Substitutions at the interface between a nanobody and a tail fiber protein

The target was a tail fiber protein, possibly a single domain of it. Its site consisted mainly of two β-strands, with an adjoining loop and a small part of a helix.

Target sequence: MTIFIIDGTNPIMDAVGDQPTERSITLQNKGLSDITEPFTQVLVQAGQKVTFTLIGDEAHKQLLDNLDQINGLKGNVLQIVPTEAEEPTVPASGL

Starting nanobody (VHH) sequence: EVQLVESGGGVVQPGGSLRLSCAASGFTFSDYAMHWVRQAPGKGPEWVSSINSKGLAILYADSVKGRFTISRDNSKNTLYLQMNSLRPEDTALYYCARTPPGVLPGPGQLGLLDYSSQGTLVTVSS

This is the structural model for those sequences.
């Protein structure tokens, strides 16, 4: 039986400090209609950007796969762009 | 019927911590994005944080980023808010809410919440 968190409630990581990778992702919708990315469920209104935290390497791979599929169908309208908002600018958020 | 019931509110000193829970029933919790909203006395509702149905995509209001942590346990149908480094301006009624399935709206989309709880009071005071 594993004692690691699979559902986000296991405190064991406090002692070891091993955490899932967290990424700050900004999606930009350059299209004319609102798009909901089906894995994250993030709604990006037409012409807008949304910044969110994405947890885990597998989640990141799934997001990238979904963006490729969306853009293949709709013509490169939903893209990851550099995060320009006030992200944690300090070394303390290296997750 | 849809039910959302919070617990964990109370009185705490500045710099302290509280953990809120929101127990869900009457719907398939794992299909829904979930949200925390707060309302300070005499003010309108303020969005705090959101988490997608899988617990893998998360948004925070700037006012709480770095101090609050949203999480969920889909096996227990429960949403959580860990609140650290609490300040007097965090004093509010905190309630949980959901959006229709398949949508995690951004901060300006509070009108998409289709059900919310009654709330639990958090008072940060010396």
């Amino acid at each position: 039986m594993t004692i690691f968190i699979i559902d986000g409630t296991n405190p064991i990581m406090d002692a070891v400090g091993d955490q899932p990778t967290e990424r700050s992702i900004t999606l930009q919708n350059k299209g004319l209609s609102d798009i909901t990315e089906p894995f994250t469920q993030v709604l990006v209104q037409a012409g807008q950007k949304v910044t969110f935290t994405l947890i885990g390497d597998e989640a990141h791979k799934q997001l990238l796969d979904n963006l490729d599929q969306i853009n293949g169908l709709k013509g490169n309208v939903l893209q990851i762009v550099p995060t320009e908002a006030e992200e944690p600018t300090v070394p303390a958020s290296g997750l | 019927e849809v039910q959302l019931v919070e617990s964990g509110g109370g009185v705490v000193q500045p710099g302290g911590s509280l953990r809120l829970s929101c127990a869900a029933s009457g719907f398939t919790f794992s299909d829904y994005a979930m949200h925390w909203v707060r309302q300070a006395p005499g003010k309108g509702p303020e969005w705090v944080s959101s988490i997608n149905s899988k617990g893998l995509a998360i948004l925070y209001a700037d006012s709480v980023k770095g101090r609050f942590t949203i999480s969920r346990d889909n096996s227990k149908n429960t949403l959580y808010l860990q609140m650290n480094s609490l300040r007097p301006e965090d004093t509010a009624l905190y309630y949980c809410a959901r959006t229709p399935p398949g949508v995690l709206p951004g901060p300006g989309q509070l009108g998409l919440l289709d059900y919310s709880s009654q709330g639990t009071l958090v008072t940060v005071s010396s």

All structures and binding effects were predicted by a model, so experiments might show something different. Residues were numbered sequentially along each chain, not by an antibody scheme.

The starting nanobody formed backbone hydrogen bonds with both strands: its Leu56 and Ile58 paired with target Ile55 and Thr53, and its Leu104 with target Gln41 and Leu43. Binder Asn52 and Ser53 added hydrogen bonds to target Thr40 and Gln41. Each variant was compared with the parent sequence, meaning the best design up to that point.

The variant carrying G55I and P105L was predicted to bind far more weakly. Binder Gly55 and Pro105 had only grazed target Ile55 and Leu43, yet the variant could not be placed reliably on the target. Glycine and proline often set the shape of a loop, which either substitution may have disturbed.

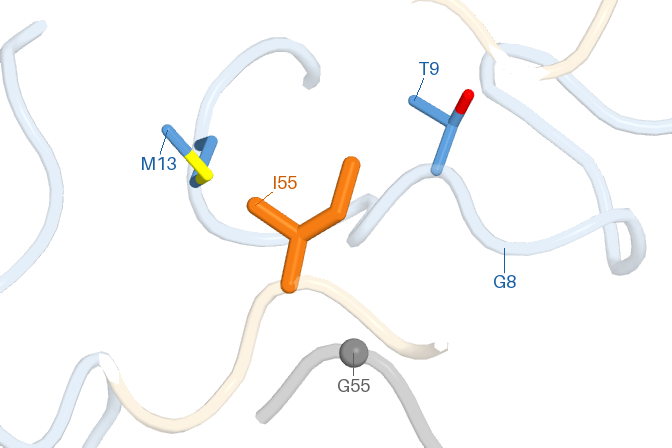
G55I, with the old residue in gray, the new side chain in orange and target Gly8, Thr9 and Met13 in blue. Here and below, any dashes link polar atoms that lie close in one sampled model; the description keeps to bonds found in a majority of the models.

S53L with G102S reduced predicted binding. Binder Leu53 kept the backbone hydrogen bond to target Gln41 and lay against that residue, but could not replace the bond made by the serine hydroxyl, a plausible cost. Binder position 102 stayed at the margin of the interface, and the nanobody shifted.

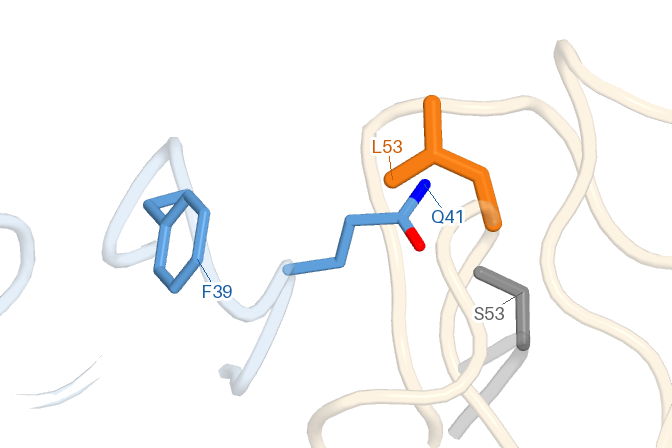
S53L with target Phe39 and Gln41.

Combining L56R, P100G, Q109D and L112G gave a poorer predicted binder. Binder Arg56 added packing against target Ile55 and Ala59, but Asp109 lost the hold on target Gln45, and neither new glycine made a lasting contact. The nanobody moved, and its Leu104 lost both backbone hydrogen bonds, which may have outweighed the added packing.

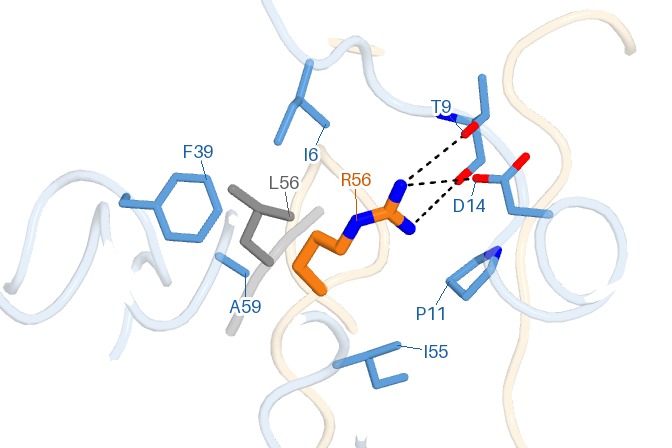
L56R among target residues including Phe39, Ile55 and Ala59.

Predicted affinity rose with L56V and Q109M. Binder Val56 retained the backbone bond to target Ile55 and the contact with Phe39, while also reaching Ala59 in the target helix. Binder Met109 rested against target Gln45 without the former hydrogen bond. A better nonpolar fit was a possible cause, although neither substitution was tested alone. This variant became the parent sequence.

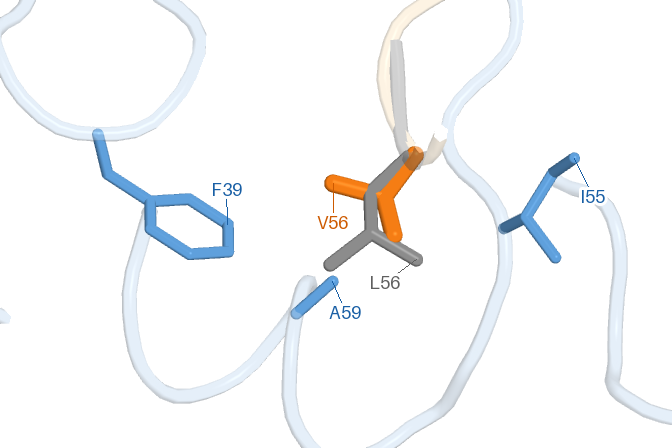
L56V with target Phe39, Ile55 and Ala59.

L104A together with P105D was predicted to diminish binding. The smaller binder Ala104 lost the packing against target Val42 and the backbone bond to target Leu43. Binder Asp105 did meet that leucine, but a charged group is a poor partner for a hydrocarbon. In the shifted complex, binder Val103 and Met109 also lost their packing.

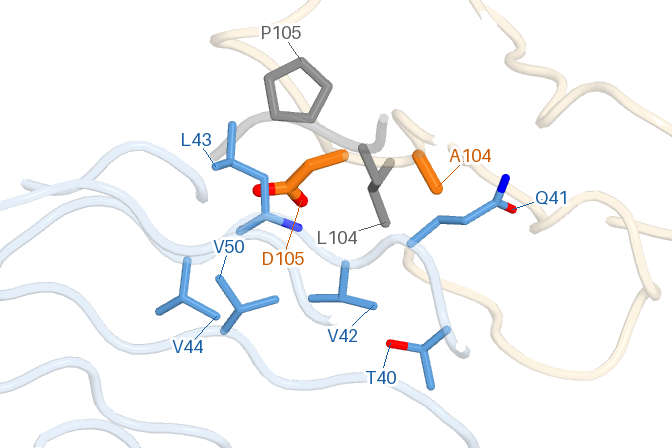
L104A and P105D beside target residues including Gln41, Val42 and Leu43.

With N52S and L59I, predicted affinity fell sharply. Binder Asn52 had hydrogen-bonded to the backbone of target Phe39 and Thr40, whereas the shorter serine hardly reached the target. Binder Ile59 still lay against target Phe52, so the lost asparagine bonds seemed the likelier cause. Farther away, the backbone bond between binder Leu104 and target Leu43 also disappeared.

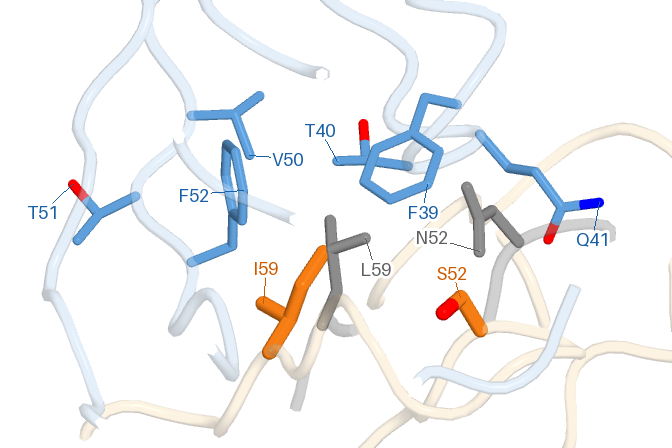
N52S and L59I with target residues including Phe39, Thr40 and Phe52.

The V56R, P100G, P101A and M109D variant was predicted to bind more weakly. Binder Arg56 preserved the valine's contacts, and positions 100 and 101 remained without steady ones. Binder Asp109, however, gave up target Gln45, and binder Val103 came off target Leu43, suggesting a looser fit of the long CDR3 loop that carried them.

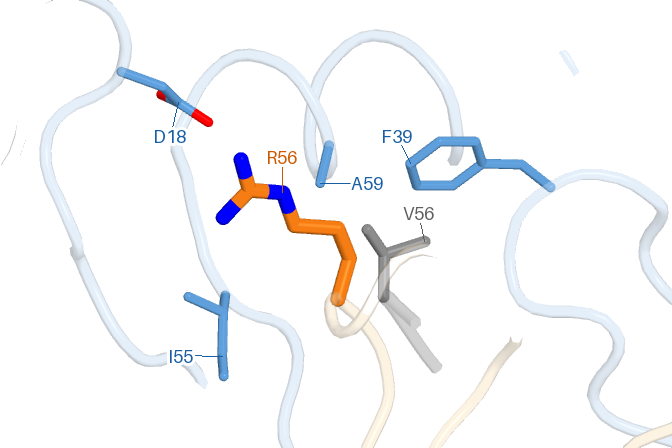
V56R with target Asp18, Phe39, Ile55 and Ala59.

Predicted binding was greatly reduced by I58K, P105V, G106E and M109G. Binder Lys58 kept the backbone bond to target Thr53 but lost the isoleucine's hydrophobic contact with target Ile55. Binder Glu106 and Gly109 made no stable contacts. New packing between binder Val105 and target Leu43 apparently did not compensate.

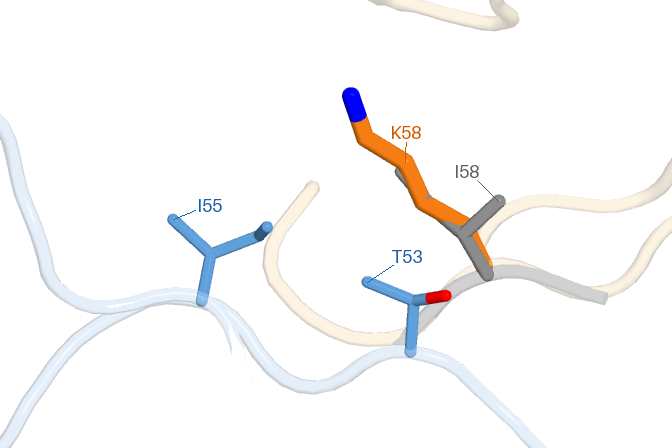
I58K with target Thr53 and Ile55.

V56L and M109Q, which restored the starting residues, combined with A57V and P105G to give a poorer predicted binder. Binder Val57 touched target Thr40 and Phe52 as alanine had, but Leu56 lacked the valine's packing against target Phe39 and Ala59. The nanobody also shifted and its Ser53 lost both hydrogen bonds to target Gln41, which probably contributed.

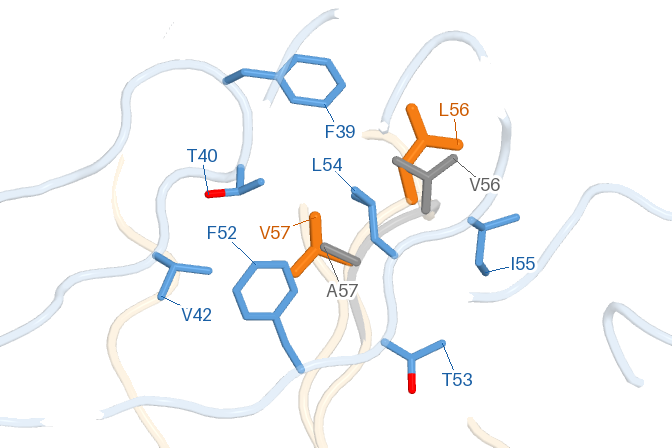
V56L and A57V near target Phe39, Thr40, Phe52 and Ile55, with the old binder overlaid on the new pose.

N52S, A57D, I58F and M109G were together predicted to diminish binding severely. No dependable model of the complex emerged, so the new contacts were unknown. In the parent sequence, Ala57 sat against target Thr40 and Phe52, where a partly buried charge would probably be costly, and the variant also removed the hydrogen-bonding Asn52.

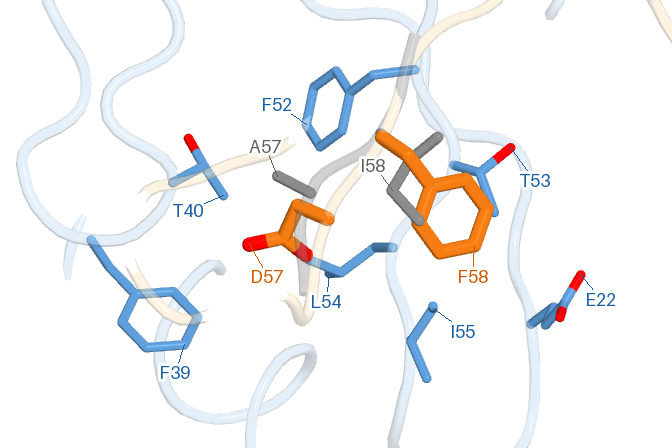
A57D and I58F overlaid on the earlier design's pose, near target Thr40, Phe52, Thr53 and Ile55.

The A33T and L104Y variant was a much poorer predicted binder. Binder position 33 only brushed target Gln41 before and after. Binder Tyr104 leaned on target Leu43 but lost both of the leucine's backbone bonds, while binder Val103 and Met109 lost their packing. The bulky ring may have pushed the loop out of alignment with the strand.

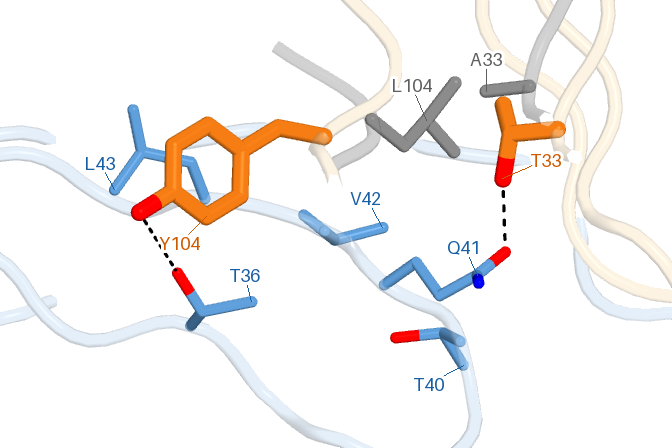
L104Y and A33T with target residues including Gln41, Val42 and Leu43.

The variant with K54L, V56I, G102V and P107E was predicted to bind more tightly. Binder Leu54 offered target Phe39 a wholly nonpolar partner in place of lysine, and binder Ile56 packed against target Phe39 and Thr40. Binder Val102 reached target Leu43, which glycine had not, whereas Glu107 made no lasting contact. The nanobody settled differently, so that its Val103 took over the backbone pairing from Leu104 and its Asn52 and Pro101 gained packing against target Gln41. Broader hydrophobic contact and the new pairing plausibly explained the gain, though no single substitution could be credited. All four were carried forward in the new parent sequence.

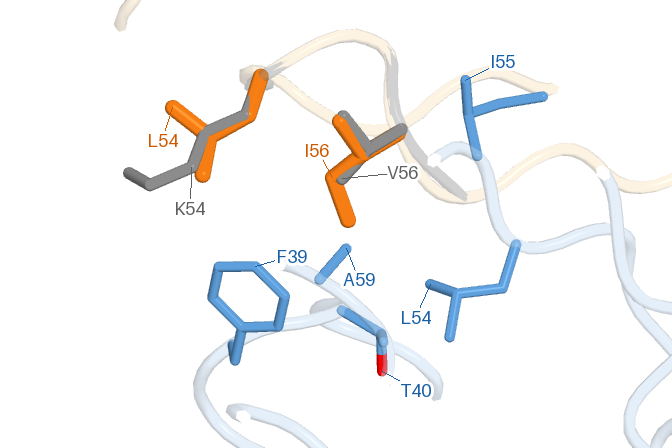
V56I and K54L with target residues including Phe39, Thr40 and Ile55.

Predicted affinity fell steeply with A57Y and L104M. The variant had no reliable placement, leaving no new contacts to explain the result. Tyrosine may have been too large for the space that binder Ala57 occupied against target Thr40 and Phe52, but replacing binder Leu104, which contacted target Leu43, could also have mattered.

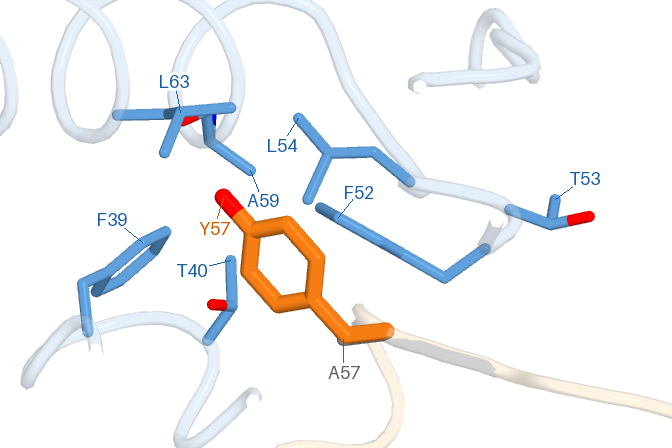
A57Y overlaid on the earlier design's pose, near target Phe39, Thr40 and Phe52.

V102Q with V103H strongly reduced predicted binding. Binder Gln102 lost the contact with target Leu43, and binder His103 lay against target Thr36 instead of pairing with Gln41 and Leu43. Binder Leu104 returned to target Gln41 and Val42, only partly restoring the earlier arrangement. The two valines, being nonpolar and inclined to extended conformations, probably suited this strand better.

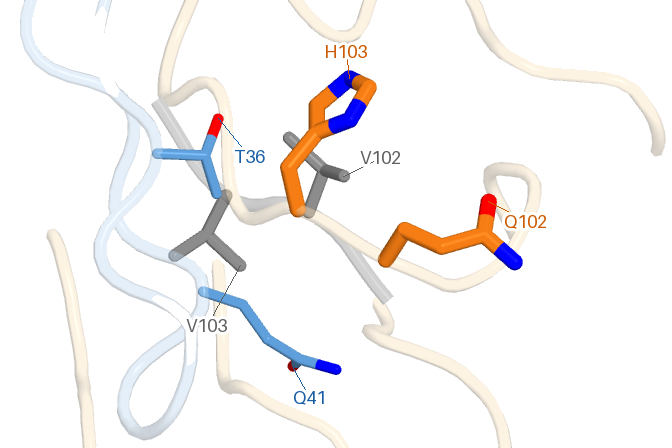
V103H and V102Q near target Thr36 and Gln41, with the old binder overlaid on the new pose.

I56L and I58A produced a far poorer predicted binder, whose position on the target was uncertain. Both binder isoleucines had combined backbone bonds with side-chain packing. Leucine at position 56 had been compatible with a defined complex in earlier designs, which pointed tentatively to the loss of binder Ile58 against target Ile55.

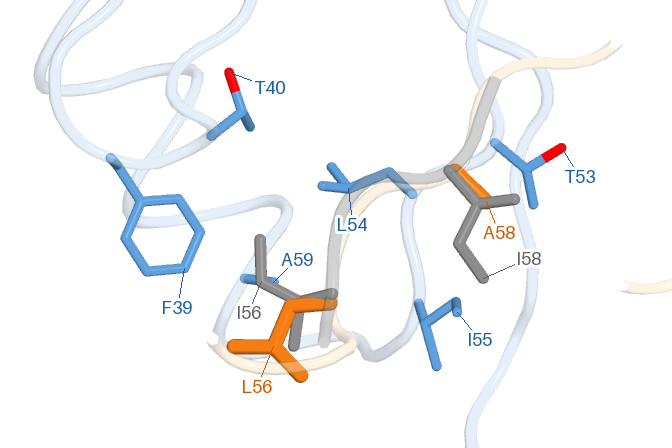
I56L and I58A with target residues including Phe39, Thr53 and Ile55.

The N52D, I56S, I58T and P105V variant was predicted to bind much more weakly, and no trustworthy complex was obtained. Aspartate lacks the amide donor that binder Asn52 could offer the backbone of target Thr40, and serine and threonine would cover target Phe39 and Ile55 less well than isoleucines. Binder Pro105 had also contacted target Val50. Any of these changes could have contributed.

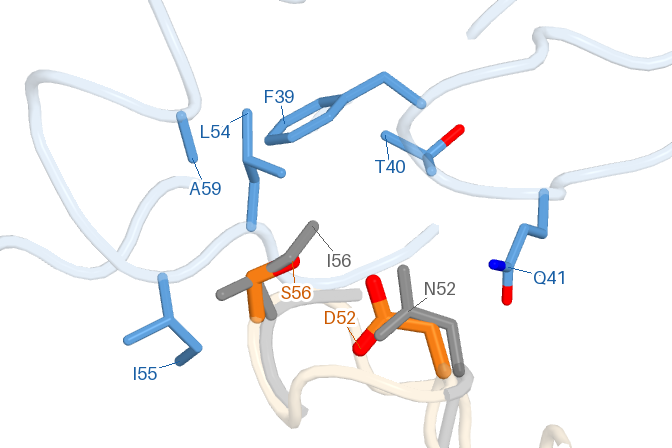
N52D and I56S overlaid on the earlier design's pose, near target Phe39, Thr40, Gln41 and Ile55.

The best design overall differed from the start by K54L, L56I, G102V, P107E and Q109M. It was predicted to bind far more tightly than the starting nanobody, and its interface was modelled with confidence.

Final sequence: EVQLVESGGGVVQPGGSLRLSCAASGFTFSDYAMHWVRQAPGKGPEWVSSINSLGIAILYADSVKGRFTISRDNSKNTLYLQMNSLRPEDTALYYCARTPPVVLPGEGMLGLLDYSSQGTLVTVSS

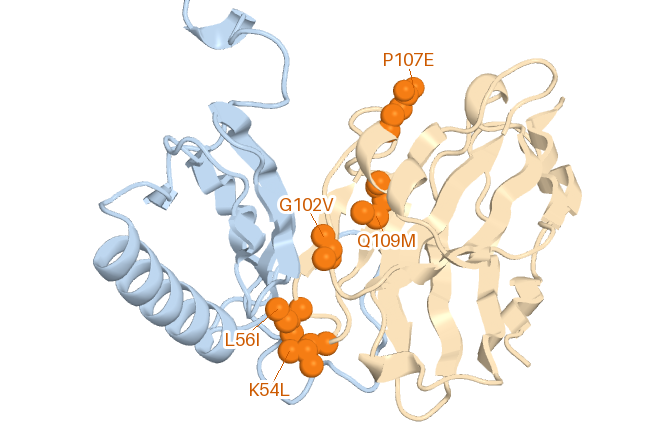
The final complex, with the target in pale blue, the binder in pale orange and side chains that differ from the start as orange spheres.

The predictions favored a binder that paired its backbone with both target strands and surrounded those bonds with aliphatic side chains. On one side, binder Ile56 and Ile58 bonded to target Ile55 and Thr53 and, with binder Leu54, covered target Phe39 and Ile55. The binder's small Ala57 and its Leu59 met target Phe52. On the other side, binder Val103 paired with target Gln41 and Leu43, while binder Val102 and Leu104 packed against that leucine and binder Pro105 against target Val50. Polar side chains were favored at binder Asn52 and Ser53, which bonded to target Thr40 and Gln41. Although substitutions were always tested in groups, the predictions argued against losing those two polar contacts, placing bulk or charge at binder position 57, shrinking or greatly enlarging Leu104, and putting polar or charged residues at positions 56, 58, 102 and 103.